The target is a DUF1330 domain-containing protein from Cellvibrionaceae.

Target sequence: MSKNNQPAFLLVCGETTGAPMDPEYVKRSAPIAMQTGLMPIAIGEVGNQVEVLEGELPEGVGFVAIEQFPSMDALKEFYHSEQYQSAIPFRKDSFKINFLAAVDGLSQADLEARAKAAAELVE

Starting antibody Fv, numbered sequentially along its heavy (H:) and light (L:) chains: VH: QVQLVESGAEVKKPGSSVKVSCKASGGKYAFPAISWVRQAPGQGPEWMGGINRNRDETKYAPKFQGRVTITADDFAGTVYMELSSLRSEDTAMYYCAKIFWYLNISPLAVWGKGTTVTVSS VL: QSVLTQPPSVSAAPGQKVTISCSGSSSITGDLSVSWYQQLPGTAPKLLIYDNIFRASGIPDRFSGSKSGTSATLGITGLQTGDEADYYCGTLGSYGSLVWVFGGGTKLTVL

In silico complex, binder last:
Amino acid sequence: MSKNNQPAFLLVCGETTGAPMDPEYVKRSAPIAMQTGLMPIAIGEVGNQVEVLEGELPEGVGFVAIEQFPSMDALKEFYHSEQYQSAIPFRKDSFKINFLAAVDGLSQADLEARAKAAAELVE
Amino acid sequence: QVQLVESGAEVKKPGSSVKVSCKASGGKYAFPAISWVRQAPGQGPEWMGGINRNRDETKYAPKFQGRVTITADDFAGTVYMELSSLRSEDTAMYYCAKIFWYLNISPLAVWGKGTTVTVSS
Amino acid sequence: QSVLTQPPSVSAAPGQKVTISCSGSSSITGDLSVSWYQQLPGTAPKLLIYDNIFRASGIPDRFSGSKSGTSATLGITGLQTGDEADYYCGTLGSYGSLVWVFGGGTKLTVL
Repeated sequence: MSKNNQPAFLLVCGETTGAPMDPEYVKRSAPIAMQTGLMPIAIGEVGNQVEVLEGELPEGVGFVAIEQFPSMDALKEFYHSEQYQSAIPFRKDSFKINFLAAVDGLSQADLEARAKAAAELVE
Repeated sequence: QVQLVESGAEVKKPGSSVKVSCKASGGKYAFPAISWVRQAPGQGPEWMGGINRNRDETKYAPKFQGRVTITADDFAGTVYMELSSLRSEDTAMYYCAKIFWYLNISPLAVWGKGTTVTVSS
Repeated sequence: QSVLTQPPSVSAAPGQKVTISCSGSSSITGDLSVSWYQQLPGTAPKLLIYDNIFRASGIPDRFSGSKSGTSATLGITGLQTGDEADYYCGTLGSYGSLVWVFGGGTKLTVL
């Protein structure tokens, strides 16, 4: 298992086509999502739960999500699994991806290092 | 397979409190959302409350509001349920269960084995 | 009374088929995902079916689910004596909440 108490986040930007989600996508993706510990922590449609404060989202983006995983290893296991990869063709009818990005979270060690550095500046 | 483990069985007197813990394999990031469900002998499951650690959100069933407190220790990766002012009617099996949210799906996907709380004089 | 209504019991012989219904108001079961749970004697509930139709990992295909309007149905074919259990449906109590609602349960007897 990876070292961690360091979460990872999958950033999702895309647009819905208006078509209902293909049940085959759910059938293939949900088991591996359960196994790897996927947890949506933010989900929204642009103009509803998502407010653009500055700049522009990629053209066509109508949906933004942040999905948490227990670790980067878990996120990569999810995305690169045969189960999820086989689900991707069934997603495309309902949802067009503008990008998917994997981002490391901060570990407890990272947070402690930042606190130490800040304390030294106050001296 | 991810697992949930509740603390051990307890025997309590009326008027006292009980605090049950629930620990998940994989730490706090694997189970940010936990529900507590009880089941009295011969009856169906009854939702007591739940916690979402990512949103700092706790909800309680109206029947238990004021008597139940659900908390978490992020360092220990543990969720607690405390039920106060115990009565004999609180004798039941108590479960923790993980809420799985994916797309529009939200089942109680993983259940602990449960722990018995017995309230008797 | 449970907000989700299930028959209190059903029975059939080994090898046969049963169905168990779960019905409620449109505000409870309309747009929400219904799940089914099996509780064998002396054990915790176990997820069988989620999002109305999908089997949980390790659940044999003789268990199936469907939904029509405000009613969901669990189907069990090829009944075995080991299927004798209590069966519960459940769903979120309101949109976007942690609140959970269960049916009153159905006792399945295999004769």

All structures and outcomes here are a model's predictions rather than measurements, and real binding may differ.

What happens with the swaps H:Y29W, H:N52W and H:Y102L? The design ranks far worse than the starting baseline, and the model cannot place it confidently. Originally, H:Y29 rests against the target's N5, P7 and P70, while H:N52 grazes M39. H:Y102, in CDR-H3, hydrogen-bonds to target Y25 and S29 and lies against A30, A33 and L38. Leucine cannot make those hydrogen bonds, a plausible cost, though either new tryptophan could also be responsible.

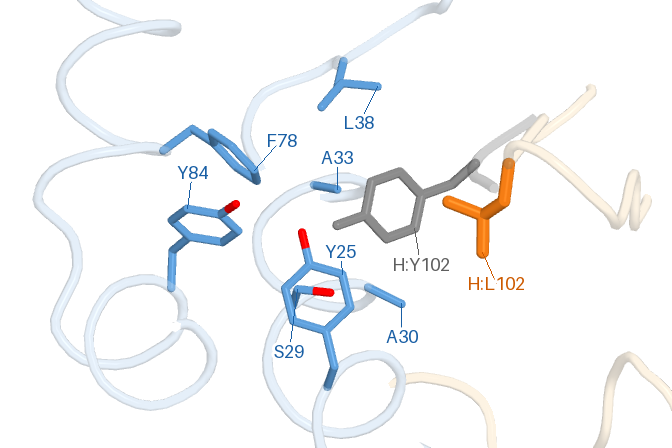
H:Y102L laid onto the earlier pose, with the old side chain gray, the new one orange, and target residues including Y25, S29, A33 and L38 blue. The close-ups each come from a single predicted structure, whose polar contacts are dashed; the text follows the consensus of the predictions, so the two can differ.

How does L:F54K fare? It ranks far worse, with no reliable binding arrangement. The CDR-L2 phenylalanine covers target P23, V26 and K27. Lysine probably suits this spot poorly because it gives up a broad nonpolar face and brings a positive charge near K27.

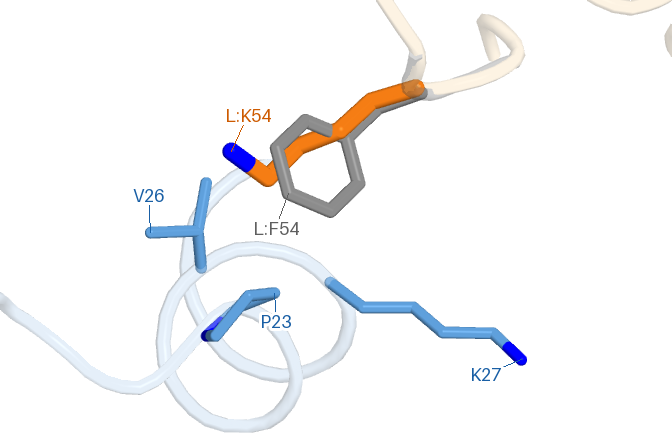
L:F54K laid onto the earlier pose, beside target P23, V26 and K27.

What about H:N54D, H:F100I and L:D51Y together? By the model, this variant is much less likely to bind, and its position is uncertain. In the baseline, H:N54 brushes target M39, I41 and Q68, L:D51 skims V26, and H:F100 sits against A33 and M34. Losing that ring or putting a charge beside nonpolar M39 and I41 could hurt, but the effects cannot be separated.

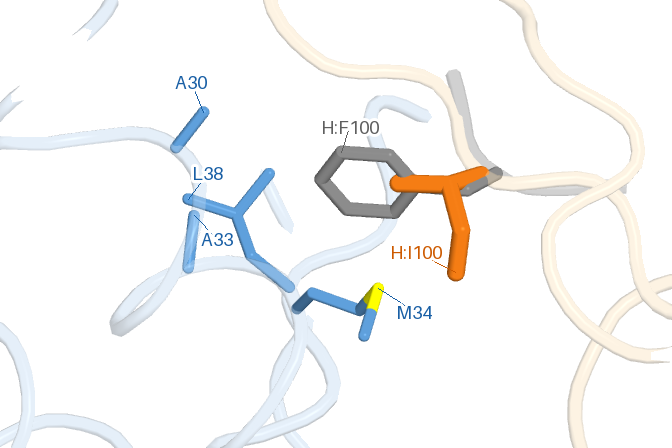
H:F100I with target A30, A33, M34 and L38.

What does L:L32R do in CDR-L1? It ranks better and becomes the baseline. Neither leucine nor arginine touches the target consistently, and elsewhere H:Y29 loses its contact with P70. The contacts do not explain the gain.

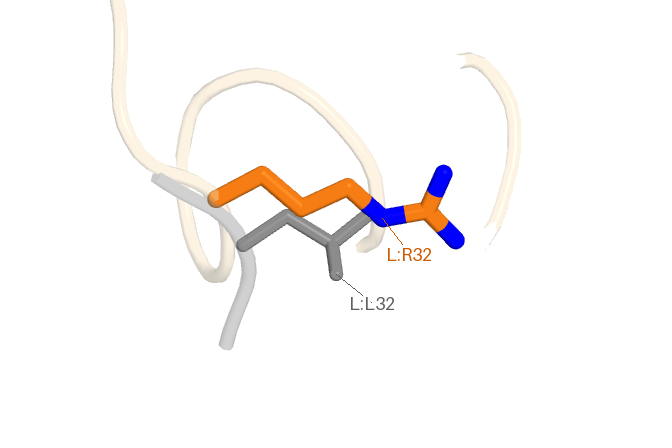
L:L32R, with no target residue close enough to draw.

How do H:P32L and H:W101G compare with the baseline? The pair ranks far worse, leaving the model unsure how the proteins meet. H:P32, in CDR-H1, leans on target M39, and H:W101 covers M39 and P40. Glycine removes that large side chain and may loosen CDR-H3, although replacing the rigid proline could contribute too.

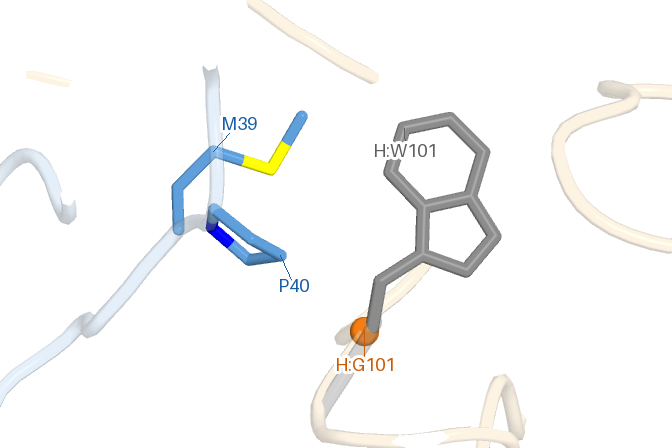
H:W101G laid onto the earlier pose, near target M39 and P40.

What comes of H:K28A, H:N54I and L:F54I? This step is expected to enhance affinity, and all three swaps carry forward. H:28 has no lasting target contact in either form. In CDR-H2, H:I54 settles against P40 and I41, where asparagine made only glancing contact. L:I54 keeps V26 and K27 and trades P23 for P31.

The antibody also shifts. H:R55 gains a hydrogen bond to the backbone of target I43, and H:L103 and H:I105 reach V26, while the links from H:Y29 to P7, H:A30 to P70 and H:W101 to M39 disappear. A closer nonpolar fit may explain the gain, but no single swap can take the credit.

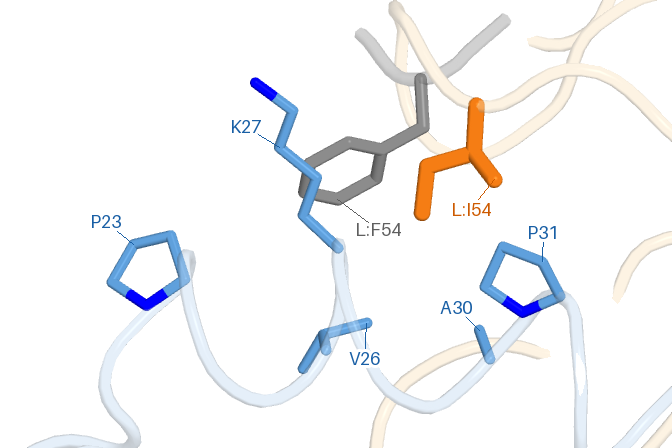
L:F54I among target P23, V26, K27, A30 and P31.

Where do H:N104G and L:Y95T leave the design? It ranks worse. H:N104 lightly touches target M21 and V26, and L:Y95, in CDR-L3, lies against I43. Neither smaller replacement keeps a regular contact. The H:R55 hydrogen bond and the contact between H:I105 and V26 also go, suggesting that trimming these side chains leaves the interface less well supported.

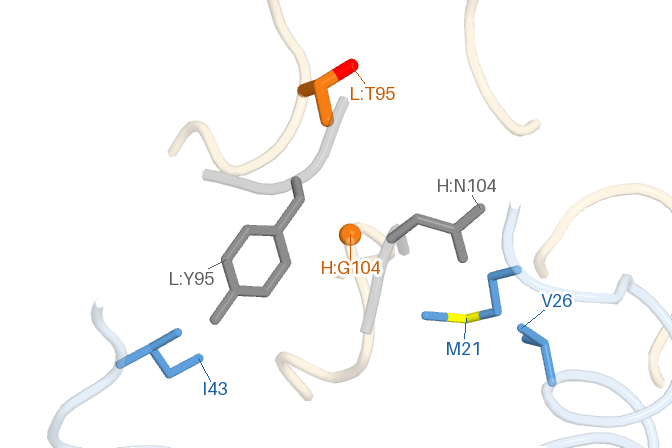
H:N104G and L:Y95T with target M21, V26 and I43.

What is the effect of H:P32A, H:W101H and L:Y50F? Together they are expected to reduce affinity. Alanine only grazes target M39, though histidine still meets P40. At framework position L:50, phenylalanine keeps A30 and M34 and adds P31. Nearby, L:L47 reaches M34, and L:S57 hydrogen-bonds to Q35 and the backbone of P31.

The heavy chain, however, loses the H:R55 hydrogen bond and the contacts of H:I54 with P40 and H:L103 with M21. Those losses may outweigh the light chain's gains.

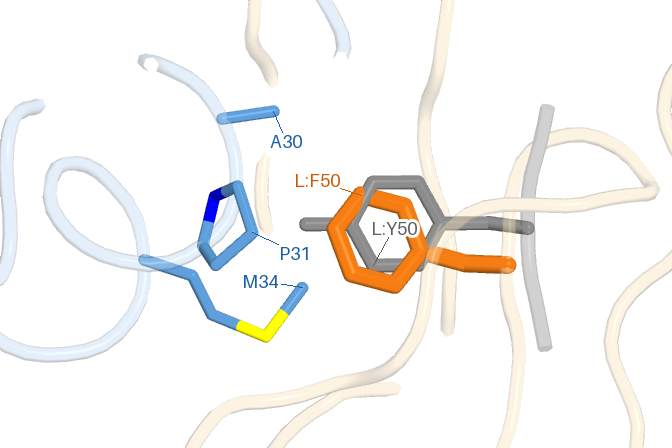
L:Y50F beside target A30, P31 and M34.

How does the single swap H:L103F turn out? It ranks worse, although both side chains touch target M21, Y25 and V26. Elsewhere, H:Y29 picks up P7 and F9 and H:Y102 gains V26, but H:P32 leaves M39, L:I54 leaves V26, and the H:R55 hydrogen bond breaks. The bulkier ring may fit only by nudging other parts of the interface out of place.

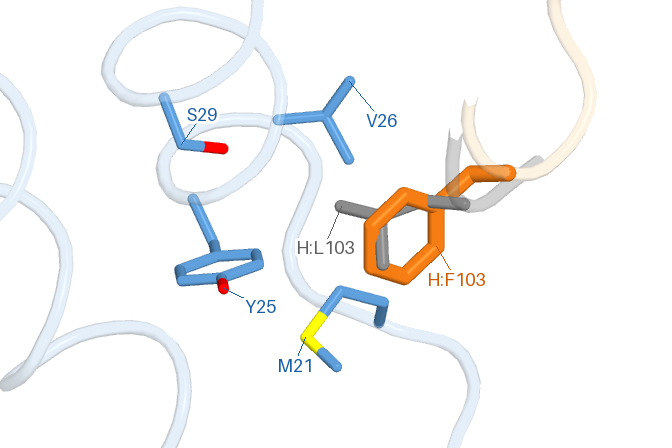
H:L103F with target M21, Y25, V26 and S29.

And H:W101R on its own? The model rates it less likely to bind. Tryptophan rests firmly on target P40, whereas arginine hardly reaches it, and H:I54 loses P40 as well. A broad aromatic face probably suits the proline ring better than a flexible, charged chain does.

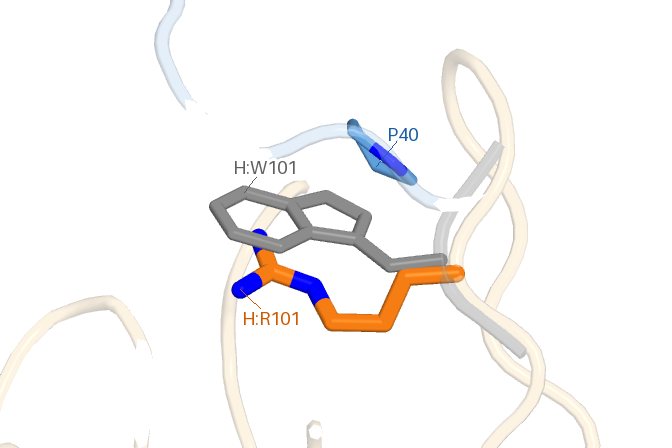
H:W101R next to target P40.

What follows from H:F100L with L:Y50K? The design ranks far worse and has no dependable predicted placement. Both original rings contact target M34, with H:F100 also meeting A33 and L:Y50 meeting A30. Removing both and adding a charge probably spoils the fit to this nonpolar helix face, though each swap's share is unknown.

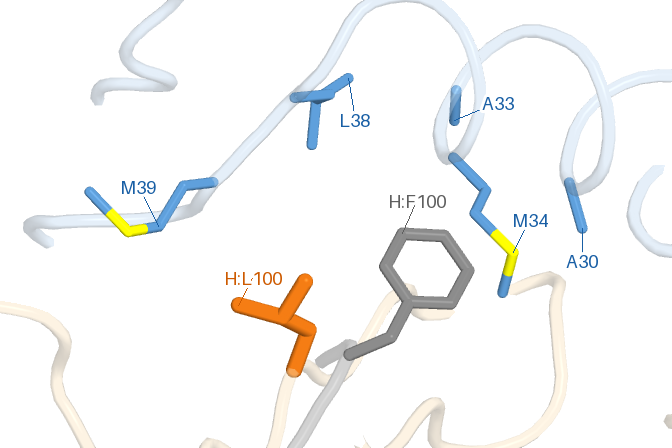
H:F100L laid onto the earlier pose, with target A30, A33, M34, L38 and M39.

What if H:I105L is paired with L:I54F? The model expects a large drop in affinity. Leucine at H:105 still touches target V26, but the restored phenylalanine holds only K27, giving up V26 and P31. The H:R55 hydrogen bond is lost too. The ring that served in the starting design may fit the shifted pose poorly, although the leucine's effect is not isolated.

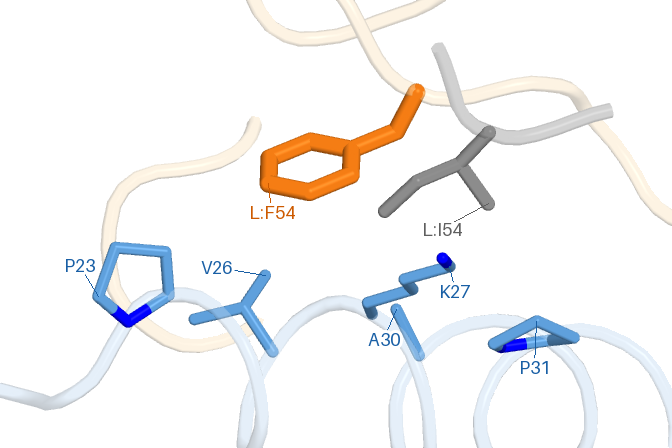
L:I54F among target P23, V26, K27, A30 and P31.

How do H:A109D and L:L92F play out? They rank better, and both join the baseline. H:109, in CDR-H3, just skims target M34 before and after, and L:92, in CDR-L3, makes no persistent target contact either way. H:W101 gains I43, while H:R55 loses its hydrogen bond to that residue's backbone. The benefit may be indirect, through loop shape, but the contacts leave it largely unexplained.

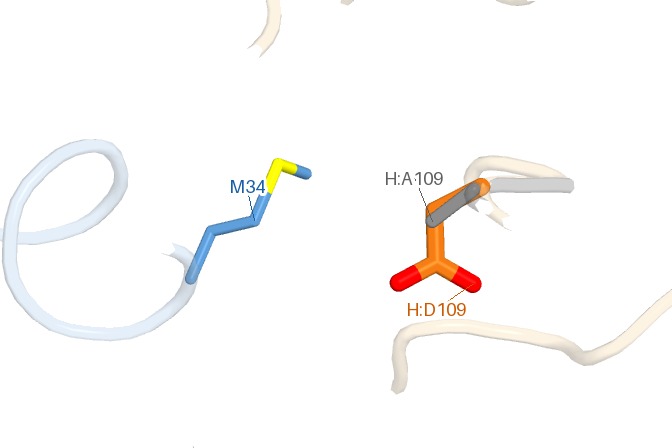
H:A109D near target M34.

What happens when H:P32L, H:W101R and H:L103F are combined? The design ranks worse, and the pose moves. Leucine at H:32 keeps target M39, but arginine only brushes L38 and P40, where tryptophan covered P40 and I43. Phenylalanine retains M21, Y25 and V26 but loses F95. H:N104 parts from M21 and L:Y50 from A30, while H:Y102 gains V26 and L:L47 gains M34. The result agrees with the separate trials of H:W101R and H:L103F.

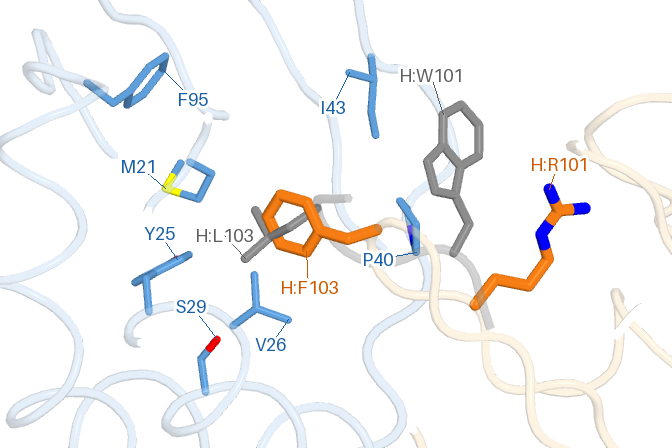
H:L103F and H:W101R with target residues including M21, Y25, P40, I43 and F95.

What does L:Y50E do? It makes binding much less likely, by the model. Tyrosine lies against target A30 and M34, while glutamate scarcely touches either, and a new contact between L:L47 and M34 does not compensate. This nonpolar patch appears to prefer a ring to a charge, consistent with phenylalanine keeping those contacts earlier.

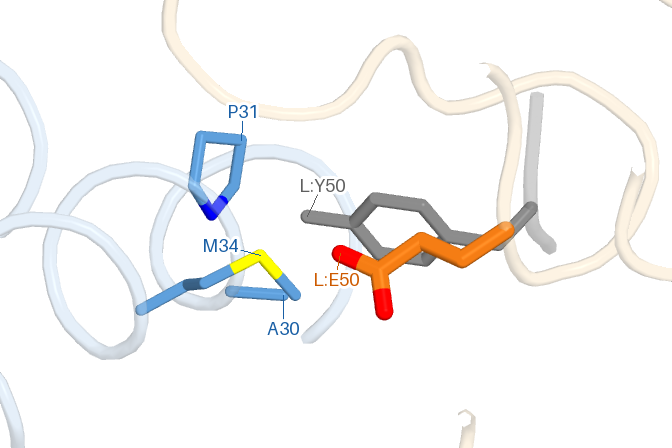
L:Y50E beside target A30, P31 and M34.

The best design overall carries H:K28A, H:N54I, H:A109D, L:L32R, L:F54I and L:L92F. It ranks far better than the start, and the model is confident in its interface.

Final design: VH: QVQLVESGAEVKKPGSSVKVSCKASGGAYAFPAISWVRQAPGQGPEWMGGINRIRDETKYAPKFQGRVTITADDFAGTVYMELSSLRSEDTAMYYCAKIFWYLNISPLDVWGKGTTVTVSS VL: QSVLTQPPSVSAAPGQKVTISCSGSSSITGDRSVSWYQQLPGTAPKLLIYDNIIRASGIPDRFSGSKSGTSATLGITGLQTGDEADYYCGTFGSYGSLVWVFGGGTKLTVL

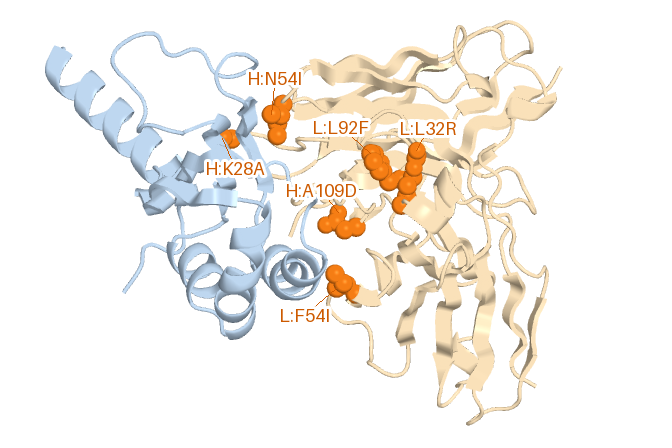
The final complex, with the target pale blue, the binder pale orange, and side chains that differ from the start as orange spheres.

For this target, the predictions favor close nonpolar cover of the helix face from Y25 to M34 and the neighboring strand from M39 to I43. CDR-H3 carries much of it. Aromatic H:F100 meets A33 and M34, and H:W101 spans P40 and I43. H:Y102 supplies both a ring against A30, A33 and L38 and a hydrogen bond to S29. Leucine is preferred to phenylalanine at H:103, among M21, Y25, V26 and F95, with H:N104 on M21 and H:I105 on V26.

Around that loop, the favored design has H:P32 on M39, a branched nonpolar H:I54 on I41, an aromatic L:Y50 on A30 and M34, and L:I53 on K27. Nonpolar L:I54 covers V26, K27 and P31. The clearest things to avoid are arginine at H:101, glutamate at L:50, lysine at L:54 and a bulky ring at H:103. Variants that shrink H:F100, H:W101 or H:Y102 also rank worse, though always alongside other swaps. Charge appears only in accepted swaps at positions with little or no target contact, L:32 and H:109, so the predictions favor keeping new charges off the nonpolar core.